# Editing an antibody against a helix-turn-helix protein

The target is a helix-turn-helix DNA-binding domain protein: MTKQSELLGNVLLGLADIAELLGLSPASVRTYHTDANRRRREGNPLDQDMPAPDMVIGRTPAWKRETIDAWKSEREAAAQRNLDRLRQPRGPRTPEPVA

The starting antibody Fv, numbered sequentially along each chain: VH: EVQLVQSGAEVKKPGESLKISCKGSGYTFTDDAVGWVRQMPGKGLEWMGIIIIEDSFTRYSPSFQGQVTISADKSITTAYLQWSSLKASDTAMYYCARLPLWFRDSPFDLWGQGTLVTVSS VL: DIVMTQTPLSSPVTLGQPASISCRSSQSLVYSDGENLLSWLQQRPGQPPRLLIYEASNRYSGVPDRFSGSGAGTDFTLKISRVEAEDVGVYYCMQNVESPWTFGGGTKVEIK

Modelled complex:
């Protein structure tokens, strides 16, 4: 089902839109948002936290598509690197940089 | 609150079995891996192995391969470290620690409080 | 296995003065994407370890900016610009480029 936000392009995304884009449950995305928001309020943010909303409309948080796409891309790249390292019995050695 | 909470201290005799636990809360447990680290009394840290929670893939340090079993039950967000037959040399502090799989390279960014295991005659 | 060698073993430091801890690996810690997979951990007395620095130089969230990491390849340094009483503890480097992941032997920082 095509969402209104996708038809209009760079319109803002809500939590449900983000869940669909990332292939996550709506509950998981709410947890990511709630936890990240709490940590930011407490002054103890984590590097992996869901990004802050680009705006809040009334009480509804909203994100630009590019903010979420960047976060998704970072998550996917990290997962690929981490899984590749963990699953190889001996990881390939990276060649020393040429001086 | 994002945390790993480990089971309490154990006093055991050689030859006994033991299973200690590490319960994750405040984050999506199945997103990540959990590692186990041993610290013998007065000594440094030793990596024992790691489990990817989602699919139960395990990797052991060769020093611990066949000596312990690492497992998890994702329905209760808990990882385990288990011995079938304890030795006095297993006396140590055991930590669990989280490896975020969806974040760039901040391994062991969250640690449990530790479980002291004492094995003596 | 990659051997991690830390120096010094003990670093007594006057409060407010800098401390510098060295970590040398037996093999390059550069992964195929060019990043150095070297972390620094702090273990205060009676506490679990705490992540300070990842990828050699990135300060983890909530870590004071008086902690900094540097180095590449096989030689790495953790610096504390002004040692405070709460910085007493043992500092470990760790590599996660190749299984088994290995730690340095630790450097004890204490106030003299």
């Amino acid at each position: 089902m095509t969402k209104q936000s996708e038809l209009l392009g760079n319109v803002l995304l809500g939590l449900a839109d983000i869940a669909e884009l990332l292939g996550l449950s709506p509950a998981s995305v709410r947890t990511y948002h709630t936890d990240a928001n709490r940590r930011r309020r407490e002054g103890n943010p984590l590097d992996q936290d869901m990004p802050a909303p680009d705006m809040v409309i009334g009480r509804t948080p909203a994100w630009k598509r590019e903010t979420i796409d960047a976060w998704k891309s970072e998550r996917e790249a990290a997962a690929q690197r981490n899984l590749d390292r963990l699953r190889q019995p001996r990881g390939p050695r990276t060649p020393e940089p040429v001086a | 609150e994002v945390q790993l909470v480990q089971s309490g201290a154990e006093v055991k005799k050689p030859g006994e079995s033991l299973k200690i636990s590490c319960k994750g809360s405040g984050y999506t447990f199945t997103d990540d891996a959990v590692g186990w680290v041993r610290q013998m009394p007065g000594k440094g840290l030793e990596w024992m192995g790691i489990i990817i929670i989602e699919d139960s893939f395990t990797r052991y340090s060769p020093s611990f391969q066949g000596q312990v079993t690492i497992s998890a039950d994702k329905s209760i967000t808990t990882a385990y470290l288990q011995w079938s037959s304890l030795k006095a040399s297993d006396t140590a502090m055991y930590y669990c620690a989280r490896l975020p799989l969806w974040f760039r390279d901040s391994p062991f960014d969250l640690w449990g409080q530790g479980t002291l295991v004492t094995v003596s005659s | 296995d990659i051997v991690m060698t830390q120096t010094p073993l003990s670093s007594p430091v006057t409060l407010g003065q800098p401390a510098s801890i060295s970590c040398r690996s037996s093999q390059s810690l550069v992964y195929s994407d060019g990043e150095n997979l070297l972390s620094w951990l702090q273990q205060r007395p009676g506490q679990p370890p705490r992540l300070l620095i990842y990828e050699a130089s990135n300060r983890y969230s909530g870590v004071p900016d008086r902690f900094s990491g540097s180095g590449a390849g096989t030689d790495f340094t953790l610096k504390i610009s002004r040692v405070e009483a709460e910085d007493v503890g043992v500092y470990y480097c760790m590599q996660n480029v190749e299984s088994p992941w290995t730690f340095g032997g630790g450097t004890k920082v204490e106030i003299k």

All structures and outcomes here come from comparing computed models, and none has been measured.

## Heavy CDR3 and the target helix

What happens on changing heavy arginine 104, which grazes target Ala78, to aspartate?

Prediction: The edit is expected to diminish binding relative to the starting design, which remains our reference. The variant has no reliable pose, so contacts cannot explain why.

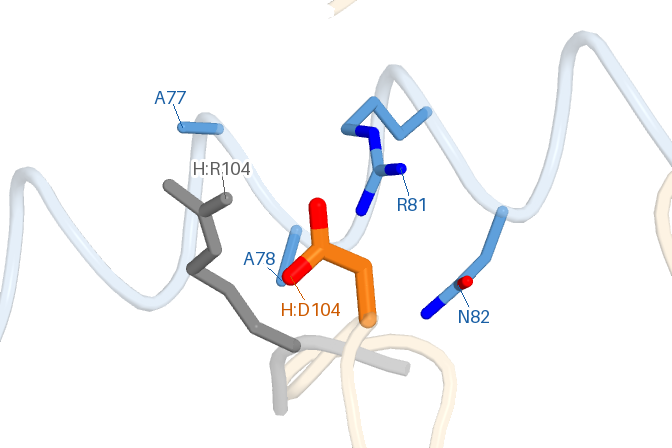
Heavy arginine 104 (gray) to aspartate (orange), overlaid on the reference pose near target Ala78 and Arg81 (blue). In every panel, a dashed line is a polar contact in that particular model; some don't hold up in repeat predictions, and the text doesn't count them.

Heavy Trp102 rests against target Arg75, Glu76 and Ala79. How does tryptophan 102 to phenylalanine fare?

Prediction: The calculation favors it, and it becomes the reference. The smaller ring keeps target Arg75 and Ala79 while releasing Glu76, suggesting that tryptophan's extra bulk is unnecessary.

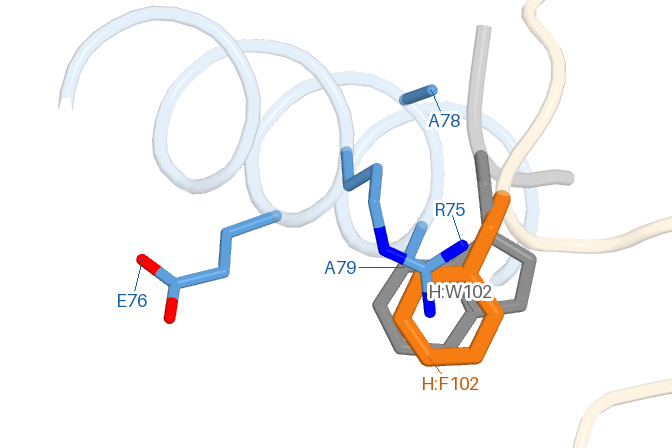
Heavy tryptophan 102 to phenylalanine, beside target Arg75, Glu76 and Ala79.

What about heavy phenylalanine 102 to glycine, removing the ring that meets target Arg75 and Ala79?

Prediction: This variant is disfavored. Glycine only skims the helix and the pose moves, probably because no side chain remains to pack there.

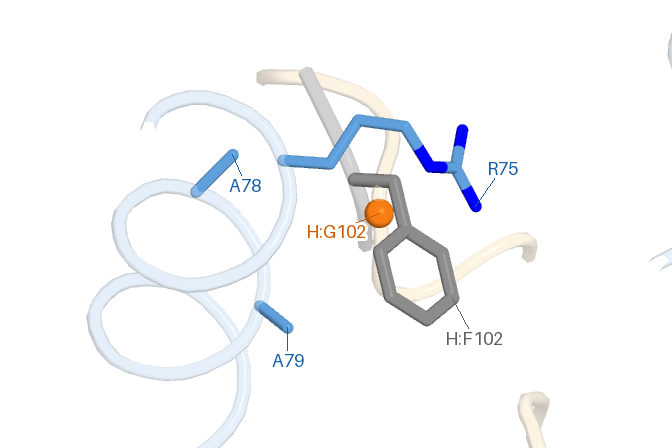
Heavy phenylalanine 102 to glycine, beside target Arg75, Ala78 and Ala79.

## The surrounding loops

Heavy Thr28 hydrogen-bonds to target Ser28, and heavy Phe57 lies against target Arg87. What follows from threonine 28 to histidine with phenylalanine 57 to arginine?

Prediction: Modelled binding is greatly diminished, and no dependable pose emerges. A positive charge beside target Arg87 could be repelled, but either edit might be responsible.

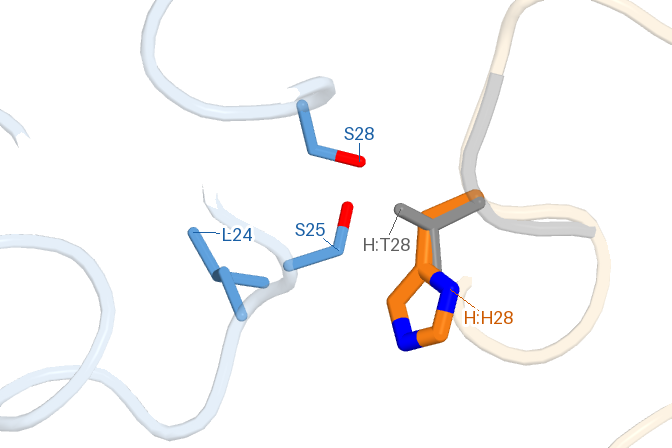
Heavy threonine 28 to histidine, overlaid on the reference pose near target Leu24 and Ser28.

Light Ser99 brushes target Arg90. What does serine 99 to arginine do?

Prediction: Computed binding is about level, and the reference stays. Arginine hydrogen-bonds to the backbone of target Arg85, Leu86 and Gln88, but heavy Leu99 loses target Leu86, perhaps offsetting the gain.

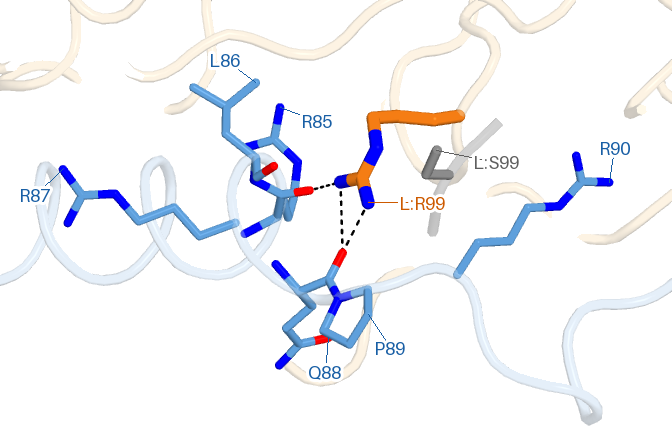
Light serine 99 to arginine, beside target Arg85 through Arg90.

## Around target Arg81 and Arg85

Heavy Arg104 now lies against target Ala78, close to Arg81. Light Asn96 hydrogen-bonds through its backbone to target Arg85, and light Trp101 contacts target Leu86. What if we combine heavy arginine 104 to aspartate, light asparagine 96 to aspartate and light tryptophan 101 to phenylalanine?

Prediction: The combination is predicted to boost binding greatly and becomes the reference. Heavy Asp104 forms a salt bridge with target Arg81 and hydrogen-bonds to target Gln48. Light Asp96 pairs with target Arg85, while light Phe101 keeps target Leu86.

Matching charges plausibly helps, but no single edit can take the credit. Heavy Asp104 alone was disfavored in the starting design, so its value seems to depend on context.

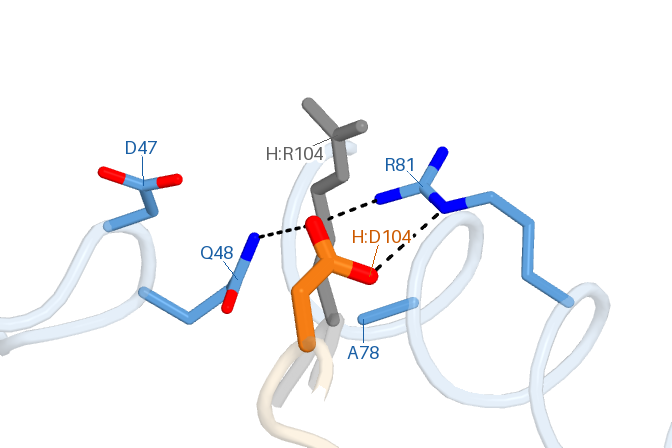
Heavy arginine 104 to aspartate, beside target Gln48, Ala78 and Arg81.

Heavy Phe102 meets target Arg75 and Ala79, heavy Asp104 holds target Gln48 and Arg81, and heavy Asp105 has no stable partner. How do phenylalanine 102 to methionine, aspartate 104 to arginine and aspartate 105 to histidine fare together?

Prediction: They are strongly disfavored by the calculation. Methionine preserves the packing partners and arginine pairs with target Asp47, but the pose changes. Losing the bonds to target Gln48 and Arg81 is a likely cost.

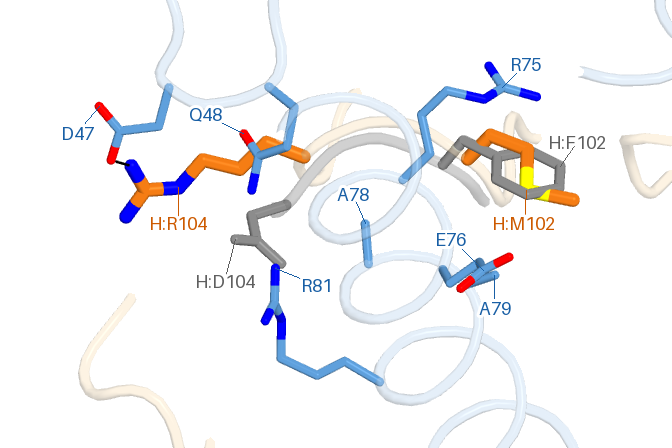
Heavy aspartate 104 to arginine and phenylalanine 102 to methionine, beside target Asp47, Arg75 and Arg81.

What about heavy aspartate 105 to serine alone, at that position without a lasting contact?

Prediction: Little change in binding is expected, and the edit is not kept. Serine lightly touches target Asn82 and Arg85; the charge here appears dispensable in this reference.

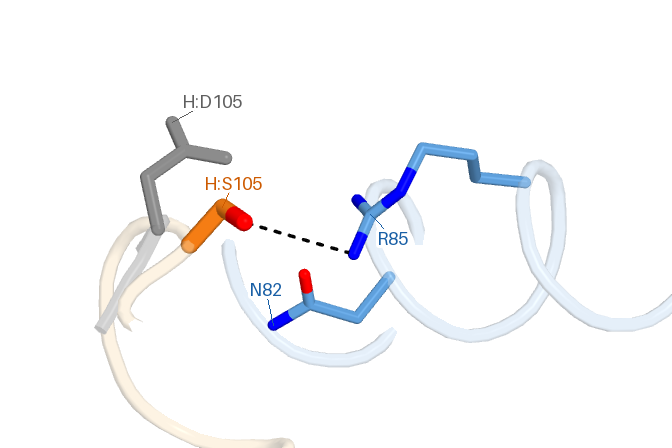
Heavy aspartate 105 to serine, beside target Asn82 and Arg85.

Light Glu98 skims target Gln88 and Arg93. Does glutamate 98 to glutamine matter?

Prediction: The calculation has no clear preference, so glutamate stays. Glutamine just reaches target Gly91, apparently trading one marginal contact for another.

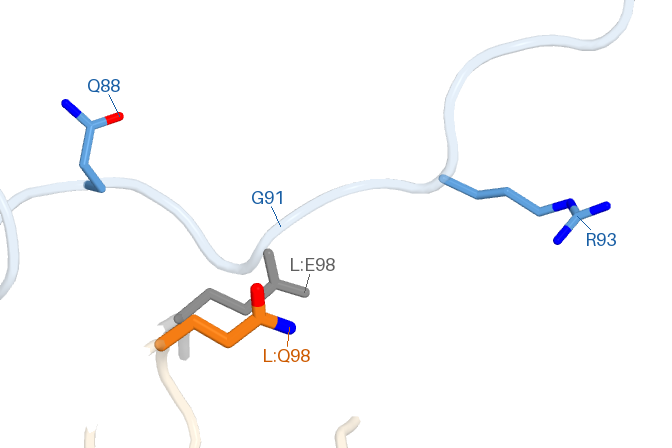
Light glutamate 98 to glutamine, beside target Gln88, Gly91 and Arg93.

Heavy Phe102 covers target Arg75 and Ala79, heavy Phe103 leans on target Leu46 and Gln48, and heavy Asp104 bonds to target Gln48 and Arg81. What comes of phenylalanine 102 to serine, phenylalanine 103 to valine and aspartate 104 to arginine?

Prediction: Together they are expected to diminish binding sharply. Valine keeps a backbone hydrogen bond to target Asn82, but the aromatic packing disappears and arginine faces the like charge of target Arg81. Both effects may contribute.

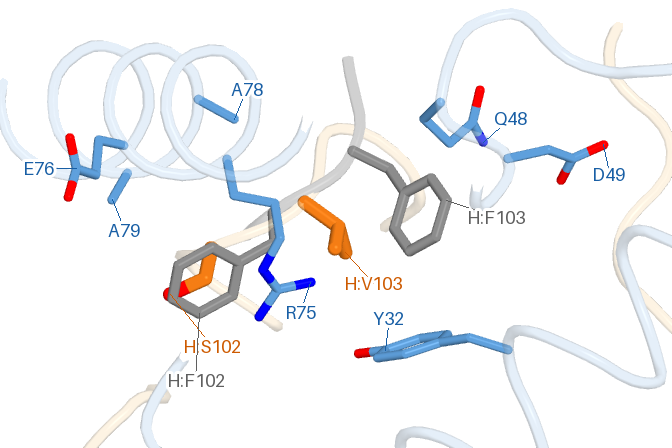
Heavy phenylalanine 103 to valine and phenylalanine 102 to serine, beside target Gln48, Arg75 and Ala79.

Heavy Pro100 grazes target Asn82, the heavy Leu101 backbone bonds to target Ala79 and Asn82, and light Asp33 brushes target Arg81. What about heavy proline 100 to threonine, heavy leucine 101 to lysine and light aspartate 33 to leucine?

Prediction: The calculation strongly disfavors this set. Threonine's backbone bonds to target Asn82 and the new leucine meets target Arg81, but lysine lacks the backbone bond to target Ala79. The pose moves, and heavy CDR1 loses bonds to target Ser28, Tyr32 and Arg75. An altered CDR3 shape may be the cause.

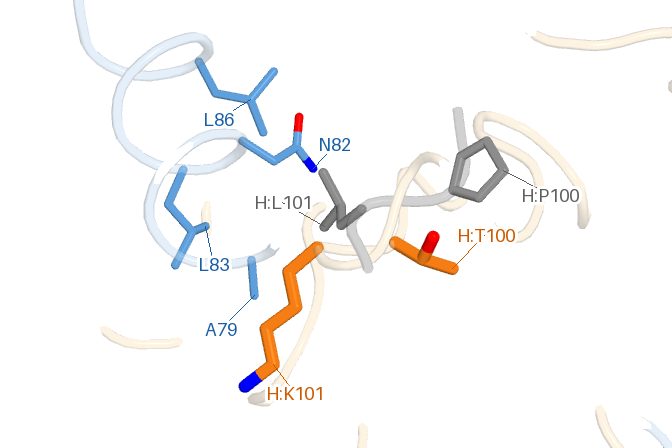
Heavy leucine 101 to lysine and proline 100 to threonine, beside target Ala79, Asn82 and Leu83.

## The rim and heavy CDR3

Heavy Pro107 has no persistent target contact, and light Tyr60 only grazes target Asn44. How do heavy proline 107 to alanine and light tyrosine 60 to aspartate fare?

Prediction: The pair is predicted to boost binding and becomes the reference. Neither new residue steadily touches the target, so direct contacts offer no explanation. Elsewhere, heavy Leu99 regains target Leu86, heavy Phe103 gains target Tyr32, and heavy Leu101 releases target Leu83.

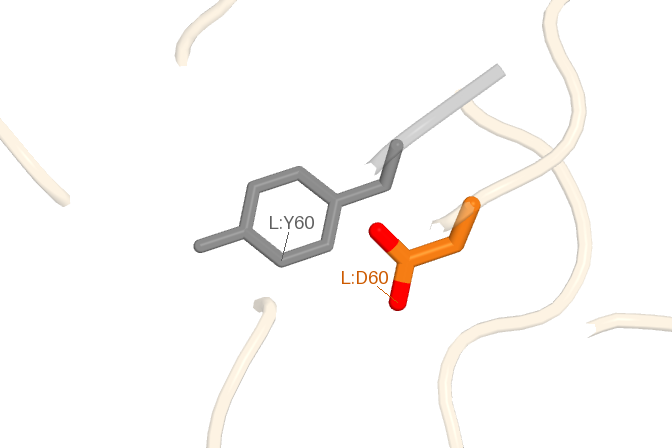
Light tyrosine 60 to aspartate, with no target residue near enough to draw.

Heavy Phe102 still meets target Arg75 and Ala79, heavy Asp104 holds target Gln48 and Arg81, and light Glu35 lacks a regular partner. What follows from heavy phenylalanine 102 to methionine, heavy aspartate 104 to arginine and light glutamate 35 to threonine?

Prediction: Computed binding is greatly diminished. Methionine keeps the ring's partners, threonine brushes target Arg81, and arginine lies against that same residue with a backbone hydrogen bond. The missing salt bridge is again a suspect, though its effect is not isolated.

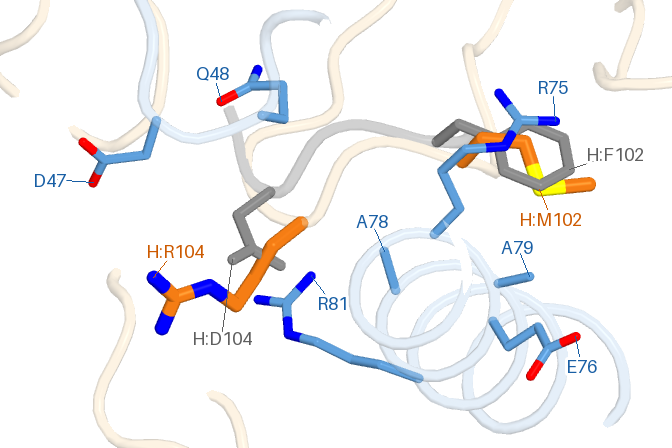
Heavy aspartate 104 to arginine and phenylalanine 102 to methionine, beside target Gln48, Ala79 and Arg81.

## Heavy CDR2 and the CDR3 loops

Heavy Ile52 nestles among target Leu83, Leu86 and Arg87, while the heavy Leu101 backbone bonds to target Ala79 and Asn82. What do isoleucine 52 to leucine and leucine 101 to serine do?

Prediction: The variant is strongly disfavored and yields no trustworthy pose. Different branching at heavy 52 or lost hydrophobic bulk at heavy 101 could matter, but there are no contacts to check.

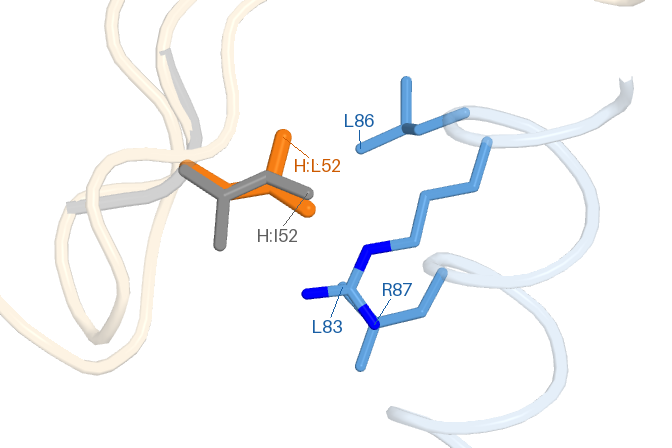
Heavy isoleucine 52 to leucine, overlaid on the reference pose near target Leu83, Leu86 and Arg87.

With heavy Ile52 on that same patch, heavy Ser106 skims target Asn82 and Arg85, and light Asp96 pairs with target Arg85. What about heavy isoleucine 52 to asparagine, heavy serine 106 to arginine and light aspartate 96 to serine?

Prediction: These edits are predicted to diminish binding greatly. Asparagine retains only target Leu83, arginine approaches the positive target Arg39, and serine cannot form the salt bridge to target Arg85. Each is a plausible penalty.

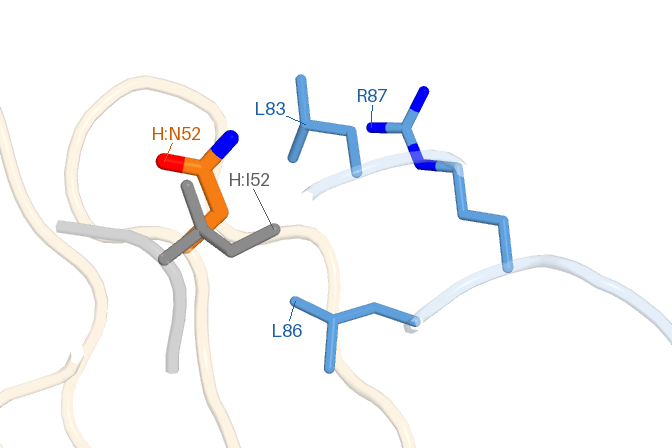
Heavy isoleucine 52 to asparagine, beside target Leu83, Leu86 and Arg87.

Heavy Ile52 contacts target Leu83, Leu86 and Arg87, heavy Arg59 bonds to the backbone of target Arg87 and Gln88, and heavy Asp105 grazes target Leu46. How do isoleucine 52 to aspartate, arginine 59 to tyrosine and aspartate 105 to phenylalanine fare?

Prediction: The calculation disfavors them. The new aspartate pairs with target Arg87 but loses target Leu86, and both new rings make only glancing contact. Losing the backbone bonds, along with the bridge from heavy Asp104 to target Arg81, may outweigh the gains.

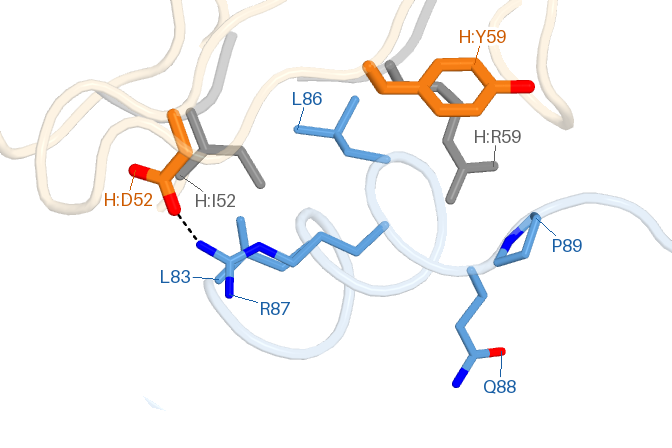
Heavy arginine 59 to tyrosine and isoleucine 52 to aspartate, beside target Leu86, Arg87 and Gln88.

What happens on changing heavy serine 106, in faint contact with target Asn82 and Arg85, to histidine?

Prediction: Modelled binding is essentially unchanged, and the reference stands. Histidine settles against target Leu46 and heavy Asp105 pairs with target Arg85; why these contacts bring no gain is unclear.

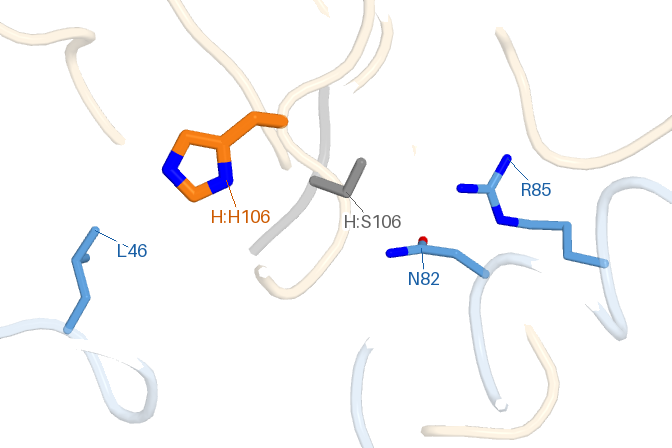
Heavy serine 106 to histidine, beside target Leu46, Asn82 and Arg85.

## The whole interface

The best design carries heavy Phe102, Asp104 and Ala107 with light Asp60, Asp96 and Phe101. Its interface is confidently modelled, and the calculation strongly favors it over the start.

Its sequence: VH: EVQLVQSGAEVKKPGESLKISCKGSGYTFTDDAVGWVRQMPGKGLEWMGIIIIEDSFTRYSPSFQGQVTISADKSITTAYLQWSSLKASDTAMYYCARLPLFFDDSAFDLWGQGTLVTVSS VL: DIVMTQTPLSSPVTLGQPASISCRSSQSLVYSDGENLLSWLQQRPGQPPRLLIYEASNRDSGVPDRFSGSGAGTDFTLKISRVEAEDVGVYYCMQDVESPFTFGGGTKVEIK

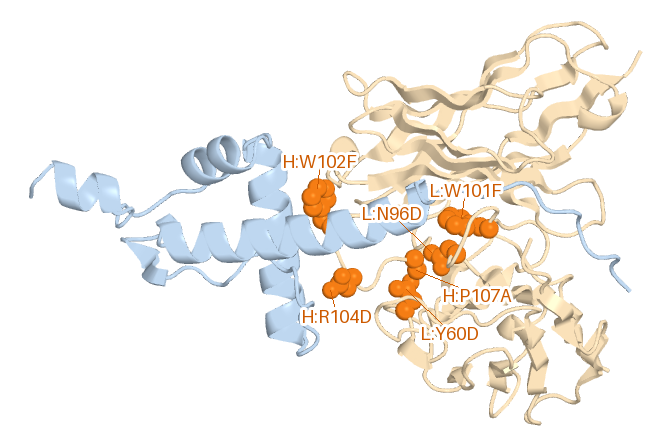
The final complex, with the target pale blue, the antibody pale orange and changed side chains as orange spheres.

The predictions favor hydrophobic cover for target Leu86, supplied by heavy Ile50, Ile52 and Leu99 and light Phe101. Along the helix, they favor phenylalanine at heavy 102 over tryptophan or glycine. The best design also retains the heavy Leu101 backbone bonds to target Ala79 and Asn82, and the heavy Phe103 ring against target Tyr32, Leu46 and Gln48.

Around this packing, the favored pattern pairs acidic side chains with the target's arginines: heavy Asp104 with Arg81, light Asp96 with Arg85 and heavy Asp55 with Arg87. Heavy Arg59 holds the adjoining target backbone. Heavy Asp104 and light Asp96 are supported as a package with light Phe101.

The calculations argue against stripping side-chain bulk from heavy 102 and, on the evidence of combined edits, against replacing heavy Ile52 or Leu101 or placing positive charge near the target's arginines. Extra contacts alone do not ensure better predicted binding.